The target was a nucleotidyltransferase domain-containing protein from Coriobacteriia.

Target sequence (residues cited without a prefix): MDTLNTKAIARAVAECAKPYPVREAYLFGSRARGDNDEASDIDLCIECNRGFTLFSLDSFARKLEAMLGRPVDIVCGEDSFYPRARERYLKDRLMVYTQS

Starting antibody Fv (heavy chain H: and light chain L:, each numbered sequentially): VH: QVQLVESGGGVVRPGRSLRLSCAASGFTFSDYGMNWVRQAPGKGLEWVAYINPNGSEKYYRDSVKGRFTISRDDSKNTLYLQMNSLRTEDTAVYYCARASETKLPFGFYAIYMDVWGLGTTVTVSS VL: DIVMTQSPLSLSVTPGEPASISCRSSQSLLHRNGYNYLDWYLQKPGHSPQLLIYLASNRASGVPDRFSGSGSGTEYTLKISRVEAEDVGVYYCMQLRQLPLTFGQGTKLEIK

Modelled complex:
Amino acid sequence: MDTLNTKAIARAVAECAKPYPVREAYLFGSRARGDNDEASDIDLCIECNRGFTLFSLDSFARKLEAMLGRPVDIVCGEDSFYPRARERYLKDRLMVYTQS
Amino acid sequence: QVQLVESGGGVVRPGRSLRLSCAASGFTFSDYGMNWVRQAPGKGLEWVAYINPNGSEKYYRDSVKGRFTISRDDSKNTLYLQMNSLRTEDTAVYYCARASETKLPFGFYAIYMDVWGLGTTVTVSS
Amino acid sequence: DIVMTQSPLSLSVTPGEPASISCRSSQSLLHRNGYNYLDWYLQKPGHSPQLLIYLASNRASGVPDRFSGSGSGTEYTLKISRVEAEDVGVYYCMQLRQLPLTFGQGTKLEIK
């Protein structure tokens, strides 16, 4: 079975993010903490520029899922989290992409 | 005043091509995504295609994928729809529509079609 | 594809009276970000469509406050508190929750 690690996720995000106005992307949840299993979803929080839409979100997520073989959940912006969840997110997150 | 004006419609036989244009004025064209929406005679509205502000994302309804190409030229403030291999079911008035955006918290933008052109008629018949 | 079903398909209203148009979607239009991705458009006779309501309940610029939108999930309503003669035309709901964008079949509003 292929081992899906943070480096593999970062490479996939860098490739798939090119056509989208994604400024930054962060891995969070169990895969960022390292307490995931092989069946765990991939949780991303992205920061975006003008022109990022639900179409962008769905298309980007589908491309990532095809490349990585696991469901990808994407939320936009750290304000997607309630305050307690946001504290955990900021503590645990790993940057996997930043726009050059 | 914000304005969109379509052109390039006409009467053609099946299998032929047409290129529609949509001239934009009164706003910064490069800031906005754009849509094509069509309406067959006596029928409702049908979304055709979308292009994002910098042209890097293009989306189509399934029935036109591979036949139609949406594009934009920001230096001319113009949106295009290249329509190849036209079919009788493509007969419609074609509207261009500006995709306006509202910044949501987190930088996630909503899209709605706030400005529509006057339409250009495409008739595909043998 | 998300199917949008409008009712009624036709509606005849005495000027000054209220009108209500329903739109139902085959899947939820509510995103986890809390927004309902549903717009309302009006196409007056002989004209191109115009935006009335975006994100279920927000009036577009220049739209009179007698128009209001409500609903969540799979059920949405456009209300006109007092119908005026210039309100005649065909009303469309449209979902933008996912591609392809899809419209309802339209509701024709006429004056009695």

All structures and binding effects described here were computed and would need confirmation by experiment.

The binder carrying H:Y50L/L:L99F was predicted to underperform the starting design by a wide margin. H:Tyr50 and L:Leu99 had both rested against Phe55, on a target helix. The mutant could not be placed reliably on the target, so its contacts offered no explanation, and the starting design remained the current lead.

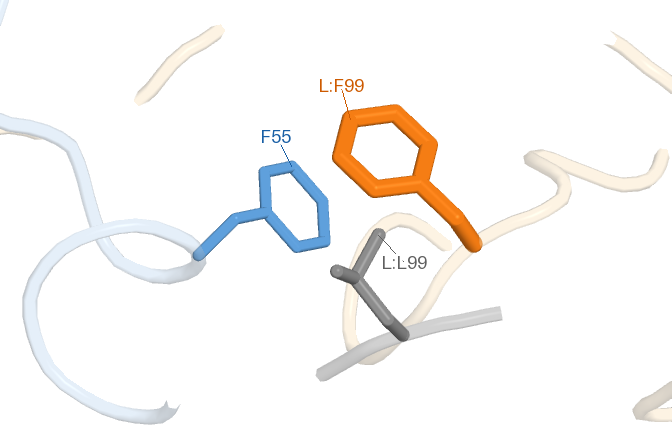
The L:L99F site beside target Phe55, with the old side chain in gray, the new one in orange and the target in blue. Here and below, any dashes link polar atoms that lie close in one sampled model; the discussion ignores those that don't recur across predictions.

Predicted affinity after H:S56G/L:N36S stood above that of the current lead, and both mutations were carried forward. In CDR-H2, H:Ser56 had packed against Pro19 and hydrogen-bonded to its backbone, whereas glycine only grazed it. H:Tyr50 also lost contact with Phe55, and neither L:Asn36 nor its replacement steadily engaged the target. These contacts did not explain the gain, and neither mutation could be credited alone.

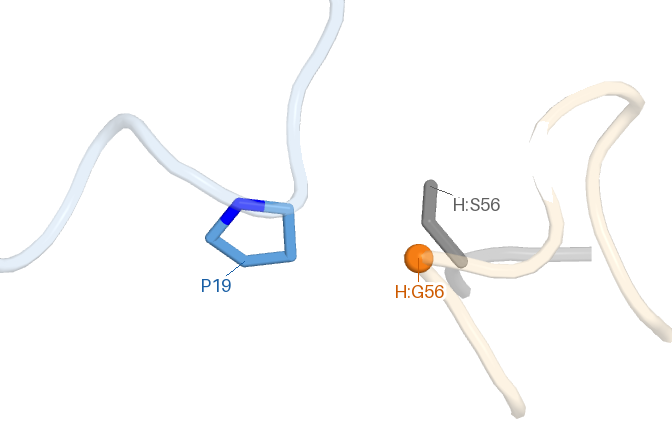
The H:S56G site beside target Pro19.

Mutant H:F106R, set against the current lead, was computed to be about equivalent and was not kept. H:Phe106 in CDR-H3 had lain against Cys76, Asp79 and Ser80, of which arginine retained only Ser80. Elsewhere, H:Asp31 exchanged its salt bridge with Arg50 for a backbone hydrogen bond. The aromatic ring appeared dispensable.

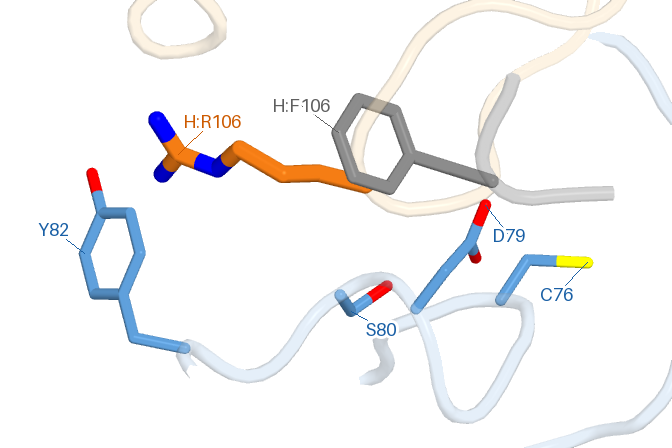
H:F106R with target Cys76, Asp79, Ser80 and Tyr82.

The modelled affinity conferred by H:G107S roughly equalled that of the current lead, which stayed in place. H:Gly107 had brushed Cys48, Phe52 and Cys76. Serine made firmer contact with Cys76, on a target strand, while the salt bridge between H:Asp31 and Arg50 disappeared. A small side chain seemed to fit without net benefit.

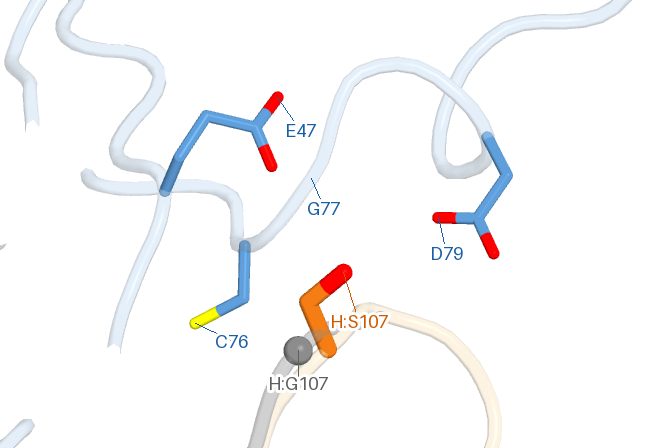
H:G107S with target Glu47, Cys76, Gly77 and Asp79.

The mutant bearing H:E57F/L:Q98V underperformed the current lead in predicted binding and was set aside. H:Glu57 in CDR-H2 had packed against Tyr20 and the target's helical Ser56, hydrogen-bonding to the latter. Phenylalanine met Tyr20 and Ser59 but could not supply that bond. In CDR-L3, valine lost the faint contact of L:Gln98 with Phe55. H:Tyr59 also left Phe55, while H:Gly107 gained a backbone hydrogen bond to Asp79. Either mutation could have contributed to the decline.

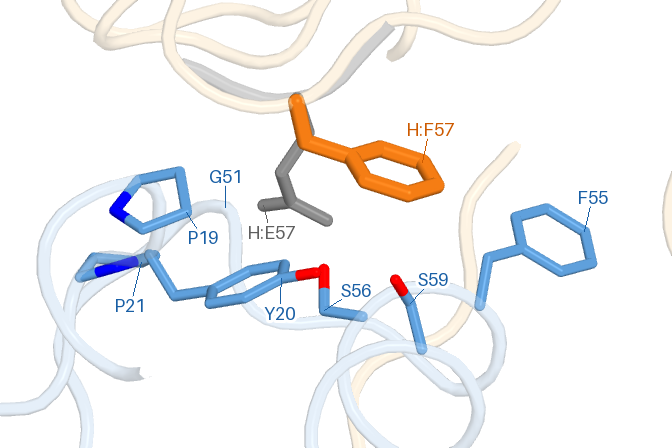
H:E57F with nearby target residues, including Tyr20, Phe55, Ser56 and Ser59.

Computed affinity after H:E57V stood far below that of the current lead, so glutamate was retained. Valine still touched Tyr20 but lost both the packing and the hydrogen bond with target Ser56. This isolated mutation suggested that the site favored a side chain long enough to reach the serine and able to accept a hydrogen bond from it.

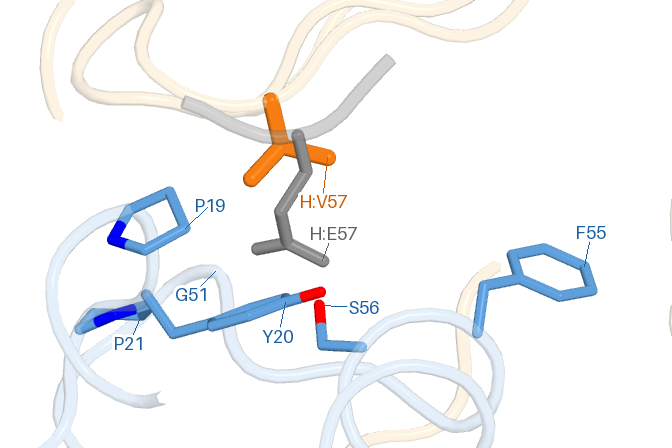
H:E57V with nearby target residues, including Tyr20, Phe55 and Ser56.

Compared with the current lead, mutant H:G56I/H:Y109D was predicted to bind worse and was dropped. Isoleucine packed against Pro19, which glycine had scarcely reached. H:Tyr109 in CDR-H3 had lain against Asn49 and Arg50 and formed a backbone-to-backbone hydrogen bond with Phe52, but aspartate merely skimmed the loop from Arg50 to Thr53. The H:Asp31 salt bridge to Arg50 was also lost. A looser hold on this loop was a plausible cause, although a cost from isoleucine could not be excluded.

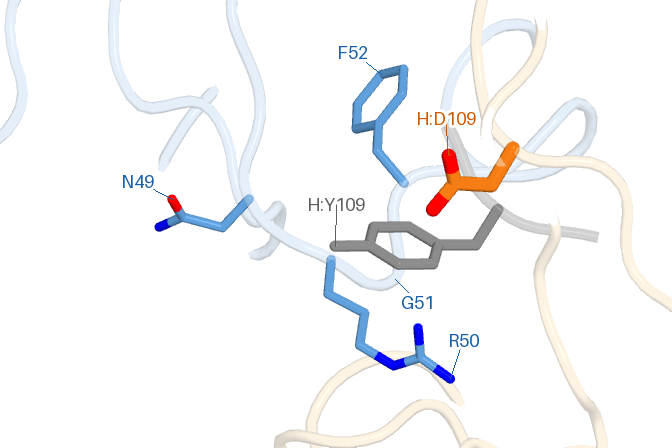
H:Y109D with target Asn49, Arg50, Gly51 and Phe52.

The predicted affinity conferred by L:H31Y exceeded that of the current lead, and this mutant took its place. Histidine and tyrosine at this CDR-L1 position both packed against the helical Leu54. With the partner unchanged, the gain may have come from the larger ring covering the leucine's nonpolar surface more fully.

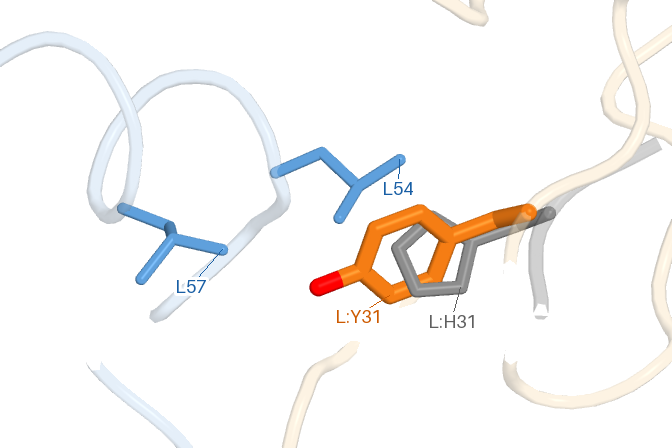
L:H31Y with target Leu54 and Leu57.

On this new background, the binder carrying H:F106R approximately matched the current lead in modelled binding and was not adopted. Here H:Phe106 had touched Ser80 and shared a backbone-to-backbone hydrogen bond with Cys76. Arginine instead made a backbone hydrogen bond to Asp79 and packed against Asp79 and Ser80. Despite the opposite charges, no salt bridge with the aspartate appeared.

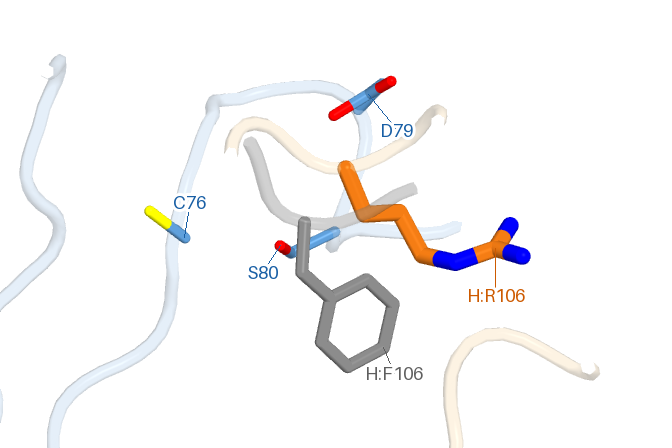
H:F106R with target Cys76, Asp79 and Ser80.

Expected affinity after H:E57D/L:R32Y/L:Y37N fell far below that of the current lead, and none of the mutations was kept. Beforehand, H:Glu57 had engaged Tyr20 and target Ser56, L:Arg32 had grazed Ile74 and Val75, and L:Tyr37 had rested on Leu54. No dependable model of the mutant complex emerged. Shortening the acid or removing a ring beside Leu54 might have been costly, but the effects could not be separated.

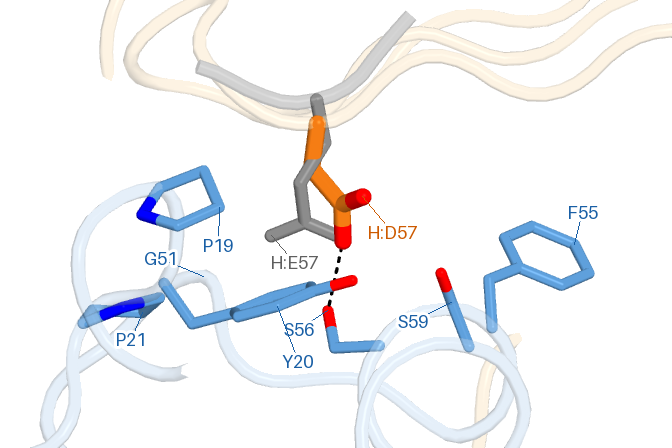
H:E57D with nearby target residues, including Tyr20, Ser56 and Ser59.

Mutant H:F108Y, weighed against the current lead, came out about equivalent in predicted binding, and phenylalanine stayed. Either ring at this CDR-H3 position lay against Phe52, Leu54, Leu57 and Cys76. This hydrophobic patch apparently accommodated the added hydroxyl without rewarding it.

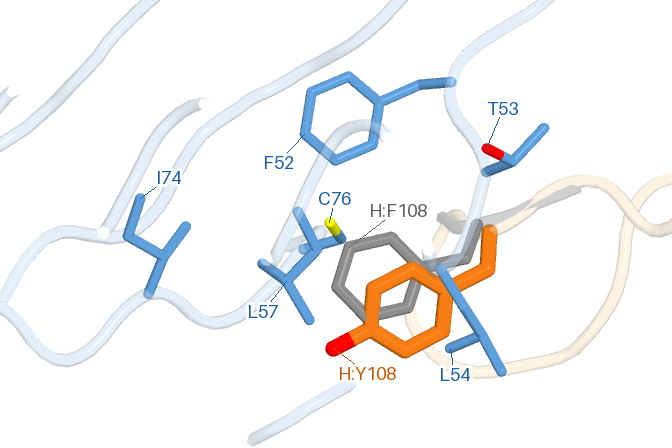
H:F108Y with nearby target residues, including Phe52, Leu54, Leu57 and Cys76.

The computed affinity conferred by H:G56S/H:T102D/H:F106R about equalled that of the current lead, which was retained. The restored H:Ser56 regained its packing and hydrogen bond with Pro19, while neither H:Thr102 nor the aspartate had a steady target partner. H:Arg106 packed against Asp79 and made a backbone hydrogen bond to it, replacing the phenylalanine's contacts with Cys76 and Ser80. L:Arg32 gained a salt bridge with Asp73, but H:Tyr59 lost its contact with Ser59 and its hydrogen bond to the Phe55 backbone. Gains and losses may have cancelled.

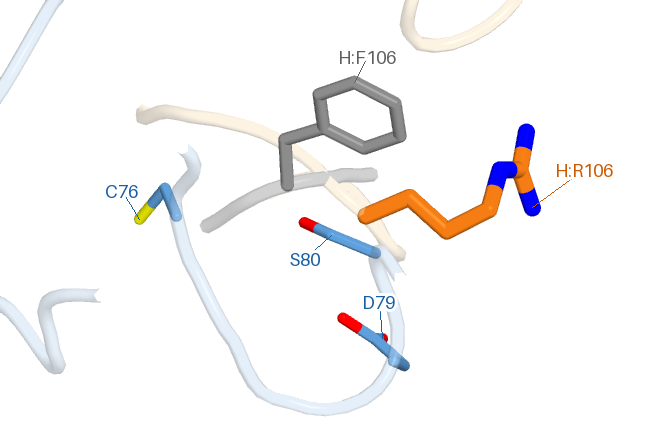
The H:F106R site beside target Cys76, Asp79 and Ser80.

The binder carrying H:T102I/H:L104P/H:F106R was predicted to outperform the current lead and replaced it. H:Ile102 and H:Pro104, like their predecessors, made no lasting target contact. H:Arg106 kept Ser80, added Asp79 and gave up the backbone bond to Cys76. Nearby, H:Phe108 gained packing against the strand residues Ile46 and Cys48, and H:Tyr109 also reached Cys48. Proline and β-branched isoleucine restrict backbone motion, so the combination may have seated CDR-H3 more snugly. Arginine alone had been neutral, but the individual contributions here remained unresolved.

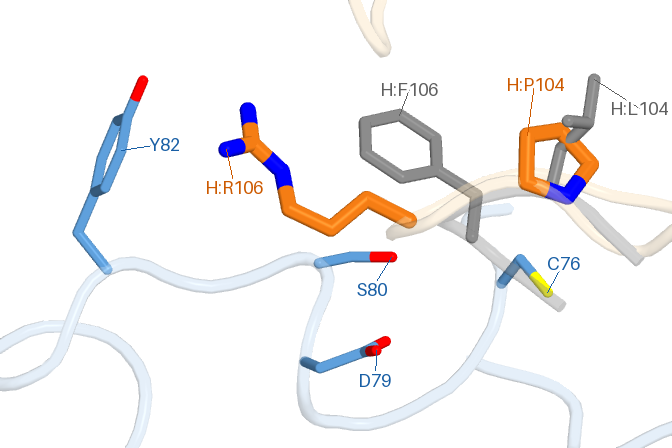
H:F106R and H:L104P with target Cys76, Asp79, Ser80 and Tyr82.

Modelled affinity after H:Y32R/H:Y109N/H:I111L stood far below that of the current lead, and the mutant was discarded. Arginine lost the light touch of H:Tyr32, in CDR-H1, on Arg50. H:Asn109 preserved the backbone bond with Phe52 but none of the tyrosine's packing against Cys48, Asn49, Arg50 and Phe52. H:Leu111 kept Phe55 and added Thr53. Meanwhile, H:Phe108 withdrew from Ile46 and Cys48, and H:Glu101 lost its hydrogen bond to the Gly51 backbone. New interactions, including a salt bridge from H:Asp31 to Arg50 and a hydrogen bond from H:Asn52 to the Pro19 backbone, did not compensate. Lost aromatic packing was a likely contributor, though no mutation was isolated.

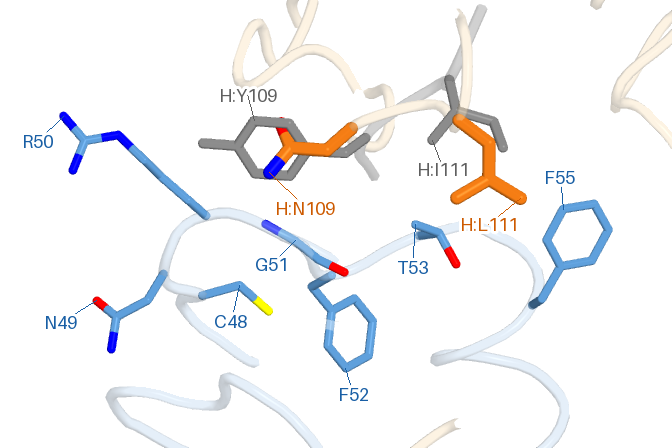
H:Y109N and H:I111L with target Cys48 through Thr53 and Phe55.

Against the current lead, mutant H:F108Y/L:Y31V/L:R97V was computed to bind far worse and was not carried forward. H:Tyr108 met Leu54, Leu57 and Cys76 but lacked the phenylalanine's contacts with Ile46, Cys48, Phe52, Thr53 and Val75, and H:Tyr109 also left Cys48. L:Tyr31 had covered Leu54 and Leu57, and L:Arg97 in CDR-L3 had leaned on Leu54, whereas the valines made only glancing contacts. Since H:F108Y alone had been tolerated in an earlier background, the shortened light-chain side chains were plausible causes.

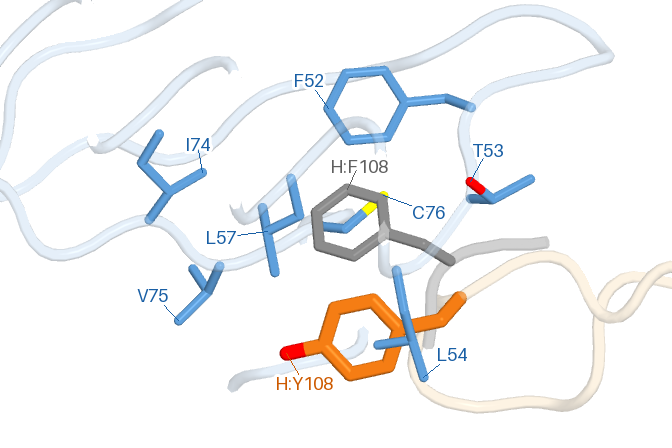
H:F108Y with nearby target residues, including Phe52, Leu54, Leu57, Val75 and Cys76.

The predicted affinity conferred by H:E57M/H:F108M/L:L99W trailed far behind that of the current lead, which again stayed. The mutations removed the carboxylate that had bonded to target Ser56, replaced the ring in the hydrophobic patch with a flexible chain, and added bulk where L:Leu99 had met Phe55. The mutant's position on the target was too uncertain to show which change mattered.

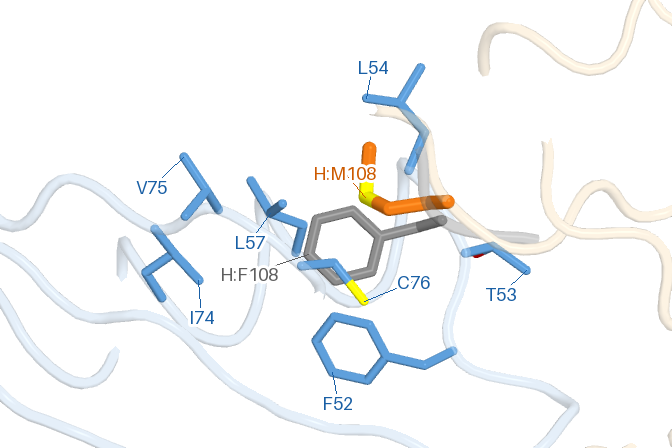
H:F108M with nearby target residues, including Phe52, Thr53, Leu57, Val75 and Cys76.

The binder carrying L:Y37F greatly underperformed the current lead in computed binding, so tyrosine was kept. Both rings packed against Leu54 from CDR-L1, and the only contact lost was that of H:Phe108 with Cys48, which hardly explained so large an effect. The hydroxyl may have helped to hold the binder's own loops in position.

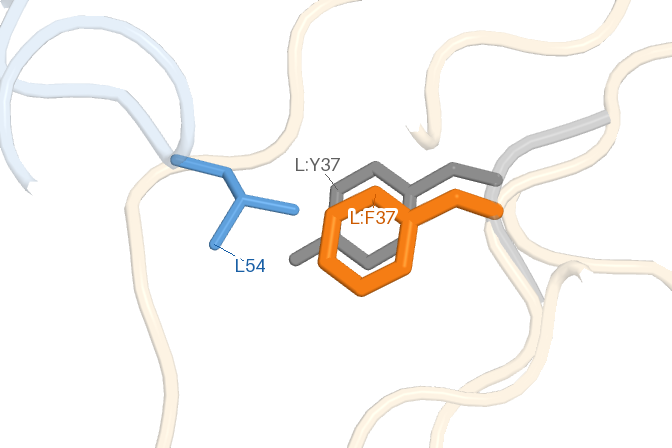
L:Y37F with target Leu54.

The best design overall carried H:S56G/H:T102I/H:L104P/H:F106R/L:H31Y/L:N36S. It was predicted to bind far better than the starting Fv, and its interface was modelled with confidence.

Final sequence: VH: QVQLVESGGGVVRPGRSLRLSCAASGFTFSDYGMNWVRQAPGKGLEWVAYINPNGGEKYYRDSVKGRFTISRDDSKNTLYLQMNSLRTEDTAVYYCARASEIKPPRGFYAIYMDVWGLGTTVTVSS VL: DIVMTQSPLSLSVTPGEPASISCRSSQSLLYRNGYSYLDWYLQKPGHSPQLLIYLASNRASGVPDRFSGSGSGTEYTLKISRVEAEDVGVYYCMQLRQLPLTFGQGTKLEIK

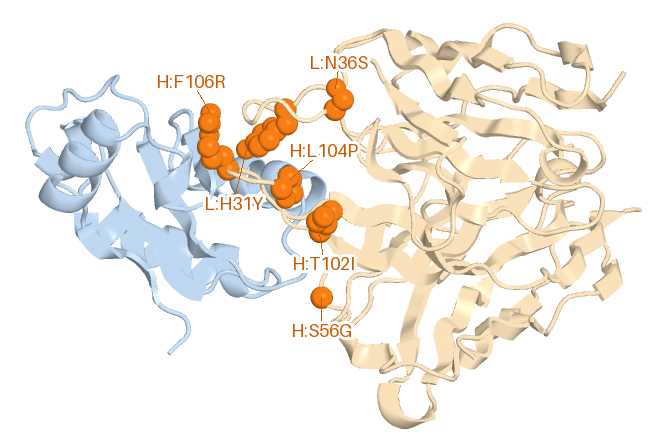
The whole final complex, with the target in pale blue, the binder in pale orange and the side chains that differ from the start as orange spheres.

The predictions favored broad aromatic and aliphatic coverage of this target's nonpolar surface. H:Phe108 occupied the patch formed by Ile46, Cys48, Phe52, Thr53, Leu57, Val75 and Cys76, while H:Tyr109 lay along the neighboring loop and paired with the Phe52 backbone. L:Tyr31, L:Tyr37 and the long L:Arg97 surrounded Leu54, with tyrosine preferred over histidine at the first position and strongly over phenylalanine at the second. H:Tyr59, H:Ile111, L:Leu99 and L:Leu101 gathered around Phe55.

Among the polar contacts, the hydrogen bond from H:Glu57 to target Ser56 had the clearest support. Salt bridges from H:Glu101 to Arg50 and from L:Arg32 to Asp73 were present but never tested in isolation. Heavy-chain position 106 accepted phenylalanine or arginine, and the gain that came with H:Ile102 and H:Pro104 alongside arginine suggested that loop residues without target contacts also mattered. The predictions argued against replacing H:Glu57 with a nonpolar residue or removing the hydroxyl of L:Tyr37. Less certainly, because these mutations came in combinations, they also disfavored losing the rings of H:Phe108 or H:Tyr109, shrinking the side chains around Leu54, or putting a bulky aromatic in place of L:Leu99.